The starting design is an 84-residue minibinder that rests three of its helices against a mostly helical patch of a carrier domain-containing protein from Streptomyces. All structures and outcomes described here are computed, and none has been confirmed by experiment.

Target sequence: MSRRETIKAVVSEMVEEVAGEPRDFDDTELLVDQLGLRSLHLARITALLEVELDLDPFAELVPITGIRTVEDLYRAYDLAADPPAGGAEAPGAAPAAPGTTPVPPATTAREAALRARELRTRARGGQE

Starting design: QPYESALFMLQLIRAIVEVYPELKEEFKGKEEVENVIPPKVFISFVRGLSREEVIELVRQALAEVPKDSKLYIYFMKILKVLKQ

Here is the predicted structure of the unmutated complex.
């Protein structure tokens, strides 16, 4: 099951619990205002996703208050999972496909991800 | 699922106590809380909330836990301190 499928399934379970029945929804619907979730459900979602995915994008990369939809969750976890060279193979540095370079402003987040990776590698390497 | 809910709630309590140092005195000696290691995501989650948003989170938790439970007592202690 892909990471996005896992995220959607966890959110859908919470939505079903609140609605009392299974409910289909778009990834663009607002978790609180449209799907009826509350901050306690958001905390539960992040805890379940940490268990399932072993990722915590909210430590340094994405503020939790910026999560409003399932798409926001997709983006947050994609960022946490694609730090440079994690063992997913191909340095996904999959060359920027022509015309799809999202150049922006992710510089700070990218730097933070690189530093976090560097610190984990140094700690494991025992050079310190 | 009371067991799963209880661990989740203890982890949440522990993270709130970690973020708000004034709560440490209220939980000194409460080994059930002090011995829990919260997921890092809970600490990040609570740090991303304002004090008023944490108060609202605690109210939501109070609605979910049995009123005769230790969890209810722990969340009421948190609420009392944060509302000072």
């Amino acid at each position: 099951m892909s990471r996005r499928e896992t995220i959607k399934a966890v959110v859908s379970e919470m939505v079903e619990e609140v609605a009392g029945e299974p409910r289909d929804f778009d990834d663009t619907e607002l978790l609180v205002d449209q799907l009826g979730l509350r901050s306690l459900h958001l905390a539960r979602i992040t805890a379940l996703l940490e268990v399932e995915l072993d990722l915590d994008p909210f430590a340094e990369l994405v503020p939790i208050t910026g999560i409003r939809t399932v798409e926001d969750l997709y983006r947050a976890y994609d960022l946490a999972a694609d730090p440079p060279a994690g063992g997913a193979e191909a340095p996904g540095a999959a060359p920027a496909a022509p015309g799809t370079t999202p150049v922006p402003p992710a510089t700070t987040a990218r730097e933070a991800a690189l530093r976090a990776r560097e610190l984990r590698t140094r700690a494991r390497g025992g050079q310190e | 699922q009371p067991y799963e809910s209880a661990l989740f709630m203890l982890q949440l309590i522990r993270a709130i106590v970690e973020v708000y140092p004034e709560l440490k005195e209220e939980f000194k000696g409460k080994e059930e809380v002090e011995n829990v290691i919260p997921p890092k995501v809970f600490i990040s989650f609570v740090r991303g909330l304002s004090r008023e948003e944490v108060i609202e989170l605690v109210r939501q938790a109070l609605a979910e836990v049995p009123k005769d439970s230790k969890l209810y007592i722990y969340f009421m202690k948190i609420l009392k301190v944060l509302k000072q």

From binder helix 1, Phe8 lies against target Leu40, Ala43 and Arg44. Along helix 4, Val41 meets target Thr46, Glu50 and Asp56, Phe42 covers target Ala43 and Ala47, Ser44 touches target Phe58, and Phe45 sits on target Leu42, Ala43 and Ile64. On helix 5, Glu56 pairs with target Arg38, while Leu57 rests on target Ser39 and Leu40, and Gln60 hydrogen-bonds to both.

### Candidate 1

Pro39→Ile + Leu57→Ser gives a far poorer predicted binder than the start, with no reliable placement on the target. Serine probably cannot replace leucine's nonpolar cover of target Leu40, though losing the loop proline near target Glu50 may also matter.

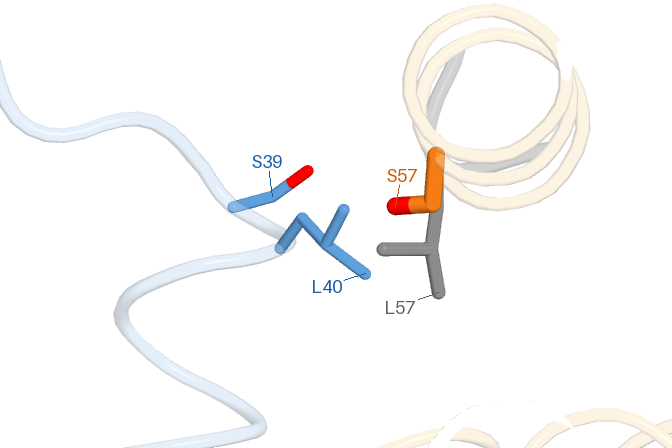
Leu57→Ser, with the old side chain gray, the new one orange, and target Ser39 and Leu40 blue. Each close-up shows one of several predicted models, with close polar atoms joined by dashes; some don't hold up in repeat predictions, and the text doesn't count them.

### Candidate 2

With Lys40→Arg + Ala63→Glu, the modelled interface improves greatly, and both changes enter the running best. On helix 5, Glu63 forms a salt bridge with target Arg38 where alanine had no lasting contact. Arg40 only grazes target Glu50 and Asp56, but the binder shifts and its Val41 backbone bonds to that glutamate. The new charge pair plausibly helps, although neither change is tested alone.

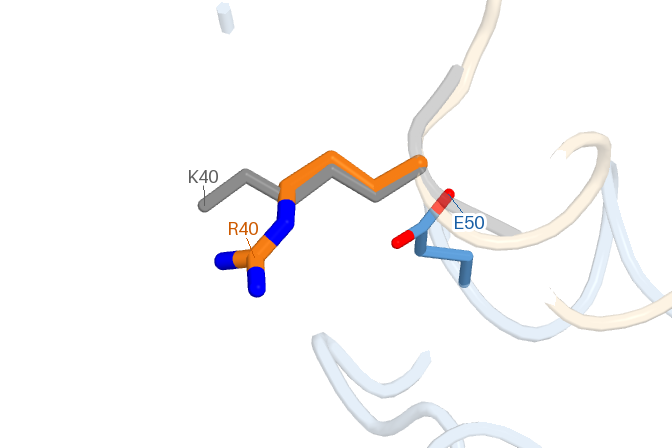
Lys40→Arg beside target Glu50.

### Candidate 3

Pro2→Ile + Gln60→Met is a much poorer predicted binder than the running best. Position 2 stays peripheral. Methionine touches target Arg38 and Ser39 but lacks glutamine's amide, and the lost hydrogen bonds to target Ser39 and Leu40 are the likely cost.

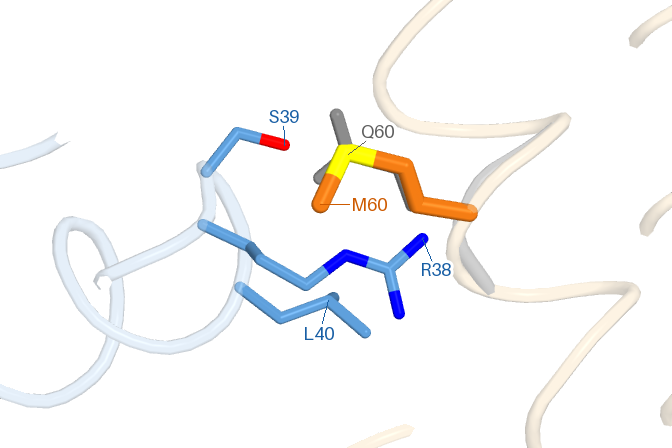
Gln60→Met with target Arg38, Ser39 and Leu40.

### Candidate 4

After Tyr3→Gln + Glu53→Arg, the modelled interface deteriorates sharply. In the running best, Tyr3 of helix 1 leans on target His41 and Arg44, and Glu53 brushes target Thr65. Neither replacement holds a contact, and the displaced binder loses one Gln60 bond to target Ser39.

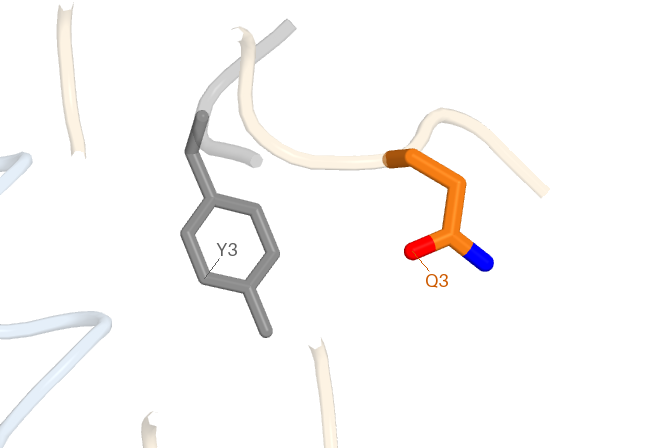
Tyr3→Gln, with no target residue near enough to show.

### Candidate 5

Ser44→Asn + Gln60→Glu yields a poorer predicted binder. Asn44 keeps serine's hydrogen bond to target Asp56 but leaves target Phe58. The binder moves, breaking the Val41 bond to target Glu50. Glu60 still accepts both backbone bonds from target Ser39 and Leu40, which may limit the damage.

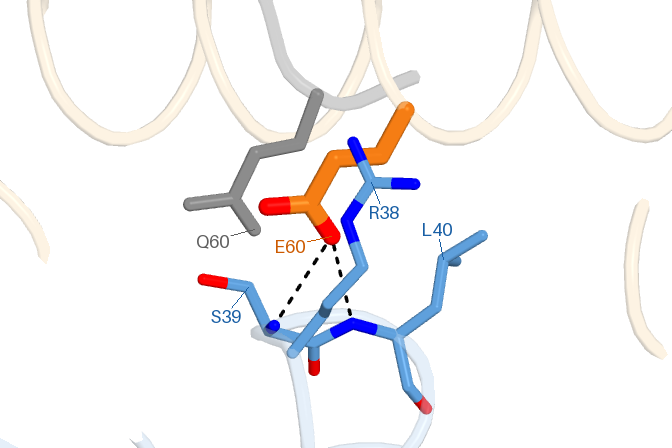
Gln60→Glu against target Arg38, Ser39 and Leu40.

### Candidate 6

With Val41→Thr + Gln60→Leu, the modelled interface deteriorates markedly. Threonine preserves most of valine's packing and adds a hydrogen bond to target Asp56. Leucine, however, can make none of glutamine's bonds to target Ser39 and Leu40, a loss that seems to outweigh any gain.

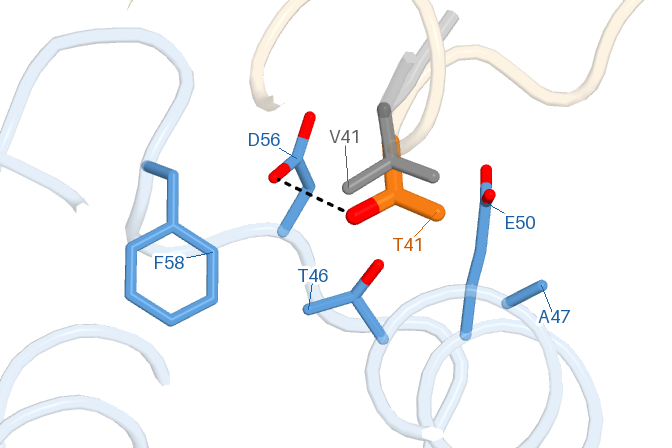
Val41→Thr among target Thr46, Ala47, Glu50 and Asp56.

### Candidate 7

Pro2→Glu + Leu12→Tyr makes a far poorer predicted binder, whose position is uncertain. The original helix 1 residues only skim target Arg44 and Leu40, so their contacts do not explain the result.

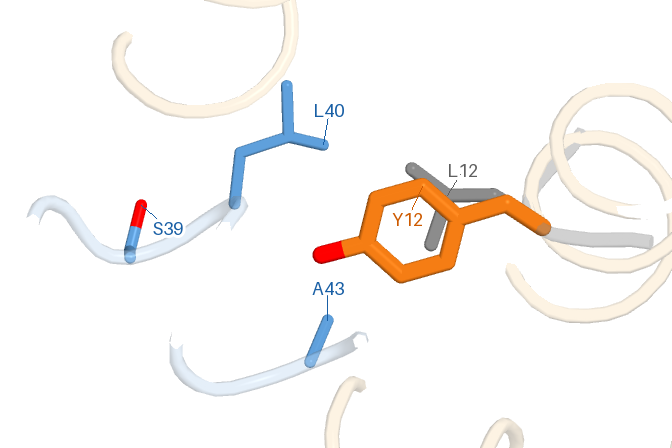
Leu12→Tyr, overlaid on the earlier pose near target Ser39, Leu40 and Ala43.

### Candidate 8

Phe42→Trp + Gly48→Asn causes the modelled interface to deteriorate severely. Both helix 4 residues gain hydrogen bonds to the target backbone, Trp42 at Ala43 and Asn48 at Ile64. Yet the binder shifts and its Leu49 leaves target Ile64, suggesting that the added bulk fits badly.

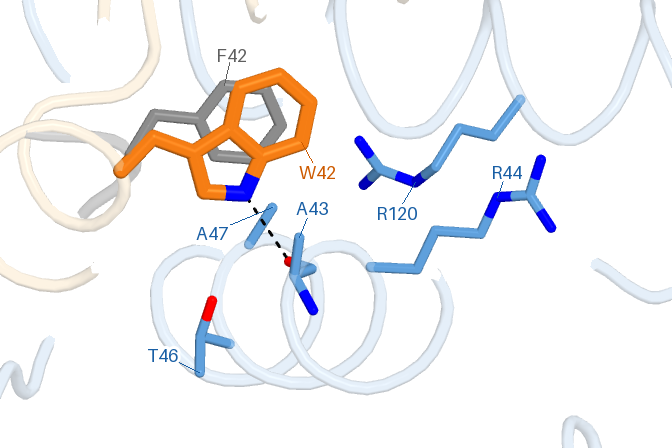
Phe42→Trp by target Ala43, Arg44, Thr46 and Ala47.

### Candidate 9

Phe8→Glu + Arg40→Lys is a much poorer predicted binder. Glu8 gains a salt bridge to target Arg44 but gives up the ring's contact with target Leu40. Lys40 remains marginal, and the repositioned binder loses hydrogen bonds to target Glu50 and Ser39. Charge pairing apparently cannot offset these losses.

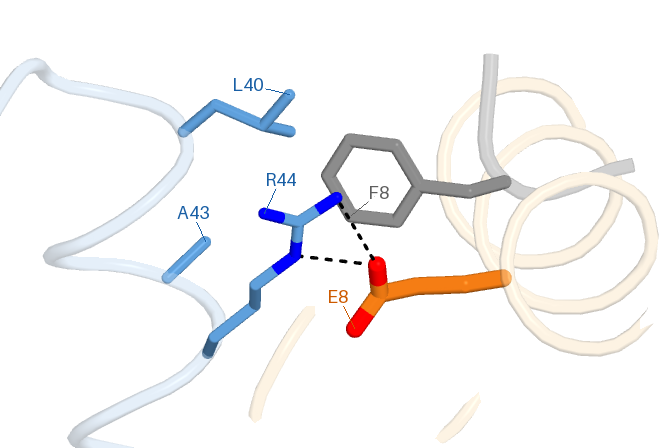
Phe8→Glu facing target Leu40, Ala43 and Arg44.

### Candidate 10

Under Leu49→Phe + Leu57→Ile, the modelled interface deteriorates greatly. Loop residue 49 leaves target Ile64, and residue 57 keeps target Ser39 but loses Leu40 as the binder resettles. Both replacements are hydrophobic, so shape is probably at issue.

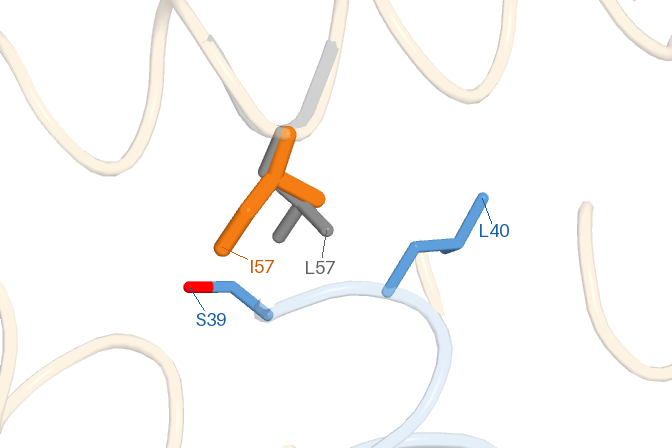
Leu57→Ile next to target Ser39 and Leu40.

### Candidate 11

Gln1→Ser + Phe42→Leu is a better predicted binder and becomes the running best. Position 1 holds no contact either way, and Leu42 covers target Ala43 and Ala47 as phenylalanine did. Binder Phe8 now reaches target Ala47, and Met9 and Gln60 reach target Leu40, although Val41 and Leu49 each lose a contact. The smaller leucine may let its neighbours settle closer.

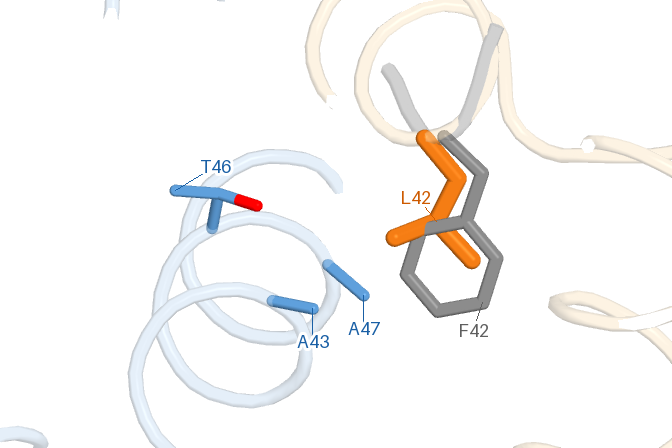
Phe42→Leu over target Ala43, Thr46 and Ala47.

### Candidate 12

Leu57→Ala + Gln60→Lys produces a far poorer predicted binder that finds no dependable pose. Alanine offers target Leu40 little surface, while lysine cannot accept glutamine's backbone hydrogen bonds and may be repelled by target Arg38.

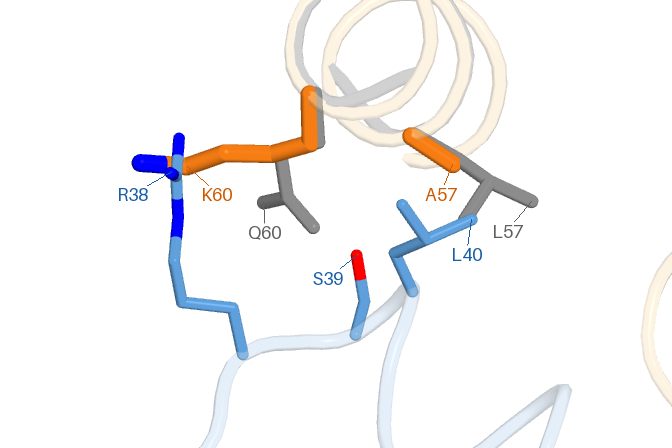
Leu57→Ala + Gln60→Lys, overlaid on the earlier pose by target Arg38, Ser39 and Leu40.

### Candidate 13

With Gln60→Asp + Glu63→Tyr, the modelled interface deteriorates steeply. Tyr63 gives up the salt bridge to target Arg38, and Asp60 takes it over. Aspartate, perhaps too short, bonds to the backbone of target Ser39 but not Leu40. Binder Val41 also loses its bond to target Glu50.

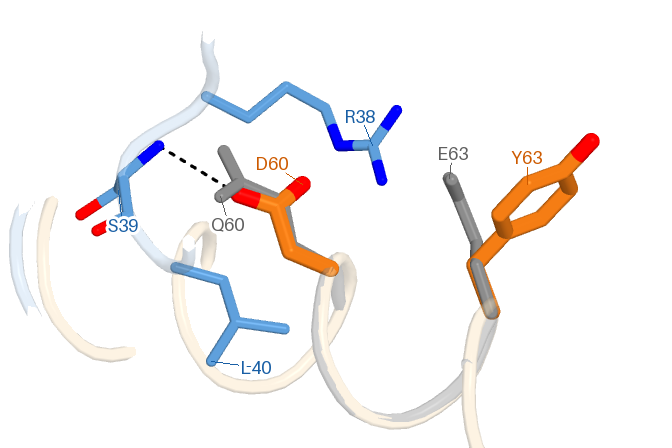
Gln60→Asp + Glu63→Tyr around target Arg38, Ser39 and Leu40.

### Candidate 14

Phe8→Tyr + Glu63→Tyr gives a much poorer predicted binder. Tyr8 bonds to the backbone of target Leu40 and Arg44 but no longer covers target Ala43 and Ala47, while Tyr63 abandons target Arg38. Either the reduced packing or the missing salt bridge could be responsible.

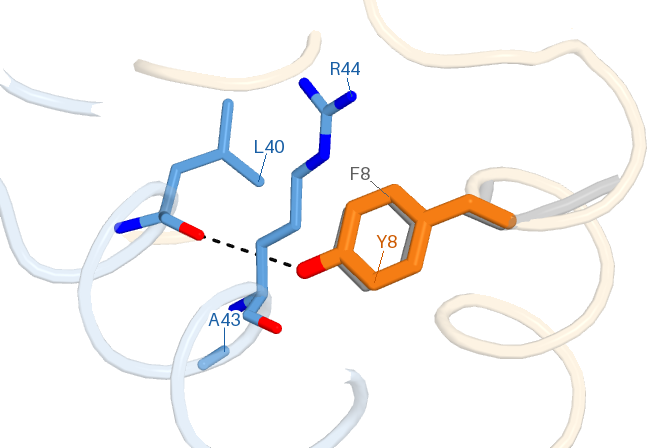
Phe8→Tyr beside target Leu40, Ala43 and Arg44.

### Candidate 15

Following Phe8→Asp + Val41→Tyr, the modelled interface deteriorates drastically, leaving no credible docking. Aspartate puts charge where a ring covered target Leu40, Ala43 and Ala47, and tyrosine may overfill valine's place between target Thr46, Glu50 and Asp56.

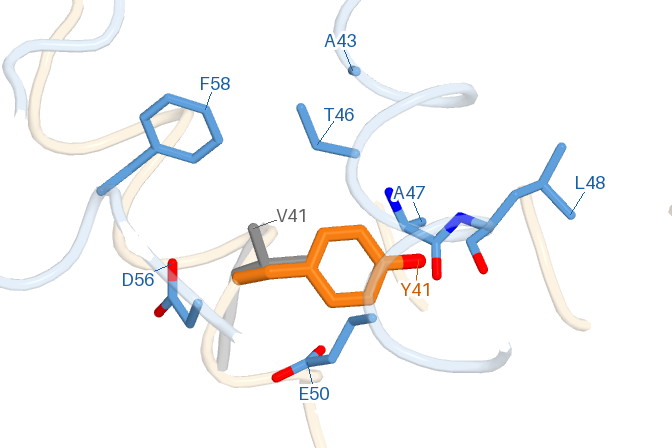
Val41→Tyr, overlaid on the earlier pose among target Thr46, Glu50, Asp56 and Phe58.

### Candidate 16

With Ser5→Glu + Glu53→Gln, the modelled interface improves, and both changes are carried forward. Where Ser5 on helix 1 only brushed target Arg44, glutamate forms a salt bridge with it. Gln53 merely grazes target Thr65, so the charge pair is the likelier contributor, though it is not isolated.

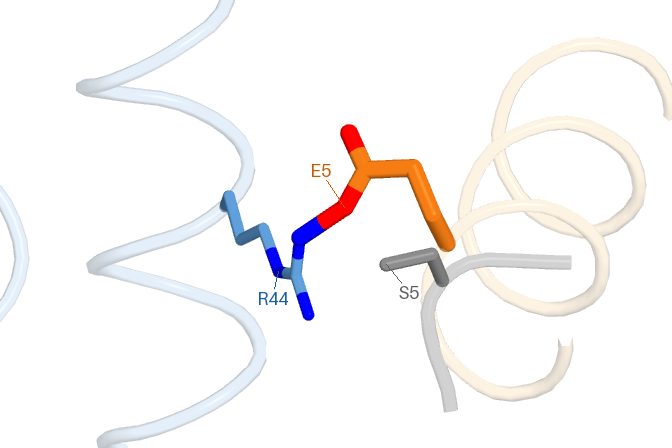
Ser5→Glu with target Arg44.

### Candidate 17

Val41→His + Ser44→Phe is a far poorer predicted binder. His41 touches target Ala47 and Glu50 but leaves Thr46 and Asp56. Phe44 trades serine's bond to target Asp56 and contact with Phe58 for target Ala59. This face of helix 4 seems to suit small side chains.

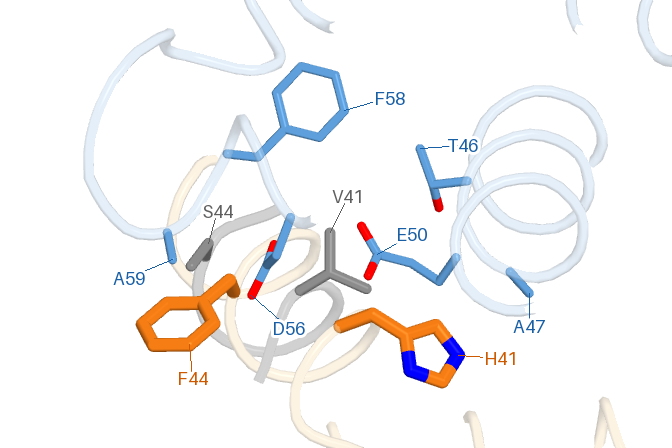
Val41→His + Ser44→Phe along target Thr46, Ala47, Glu50, Asp56, Phe58 and Ala59.

### Candidate 18

Pro39→Tyr + Ser44→Leu makes the modelled interface deteriorate sharply. Tyr39 reaches Thr107, Ala109 and Ala112 in the target's tail, but Leu44 loses target Asp56 and Phe58, and the Val41 bond to target Glu50 breaks. The outlying contacts appear not to repay losses at the main site.

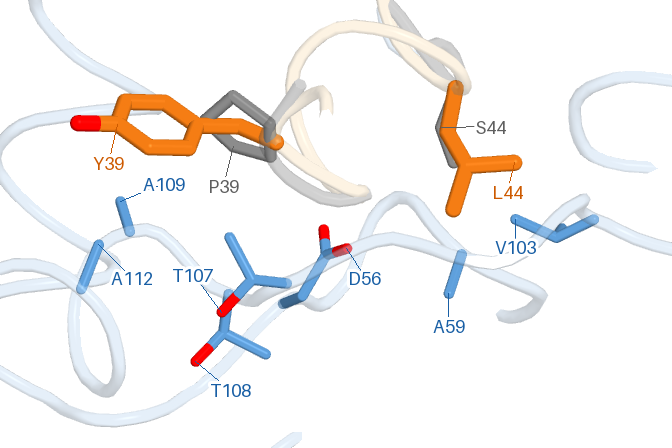
Pro39→Tyr + Ser44→Leu with target Asp56, Ala59, Thr107, Ala109 and Ala112.

### Candidate 19

Phe8→His + Leu12→Arg is a much poorer predicted binder and cannot be placed with confidence. Both changes put polar groups where nonpolar ones faced target Leu40, probably a poor match for that hydrophobic side chain.

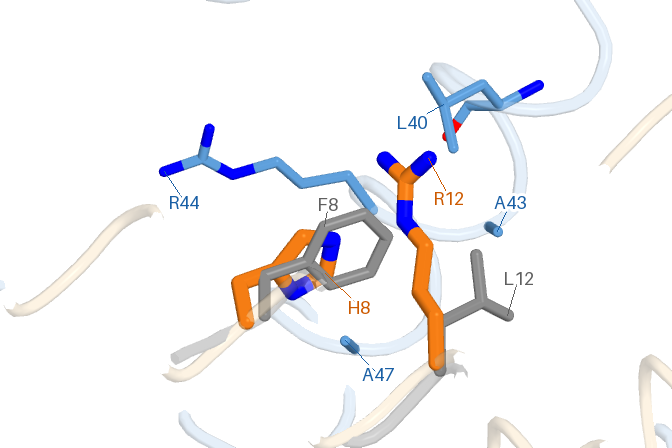
Phe8→His + Leu12→Arg, overlaid on the earlier pose near target Leu40, Ala43, Arg44 and Ala47.

### What the target wants

Candidate 16 is the best overall, a far better predicted binder than the start, with a confidently modelled interface. It carries Gln1→Ser + Ser5→Glu + Lys40→Arg + Phe42→Leu + Glu53→Gln + Ala63→Glu.

Final design: SPYEEALFMLQLIRAIVEVYPELKEEFKGKEEVENVIPPRVLISFVRGLSREQVIELVRQALEEVPKDSKLYIYFMKILKVLKQ

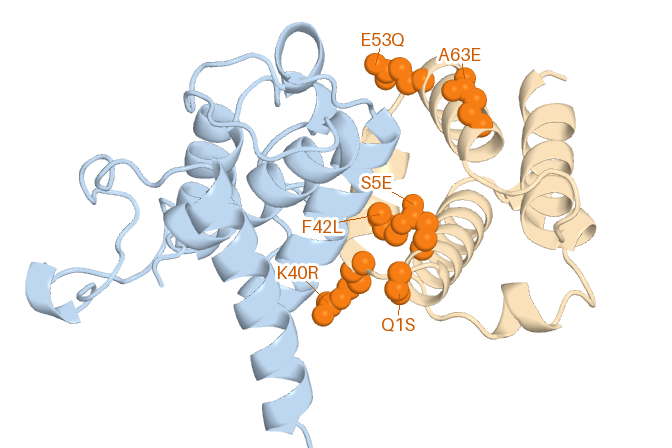
The final complex, with the target pale blue, the binder pale orange, and side chains that differ from the start as orange spheres.

Because the changes come in pairs, preferences at single positions are inferences. The predictions favor a nonpolar centre, with binder Phe8, Met9, Leu42, Phe45 and Leu57 covering target Leu40, Ala43, Ala47 and Ile64, although positions 9 and 45 are never varied. They favor glutamine at binder position 60, reaching the backbone of both target Ser39 and Leu40, and compact Val41 and Ser44, bonding to target Glu50 through the backbone and to target Asp56, respectively. At the rim, they favor glutamates at binder positions 5 and 63, opposite target Arg44 and Arg38.

The predictions disfavor designs with polar groups at binder position 8, extra bulk along helix 4, or substitutes for Leu57 and Gln60. New salt bridges accompany improvement when they come from previously idle positions, but not when they displace existing packing or hydrogen bonds.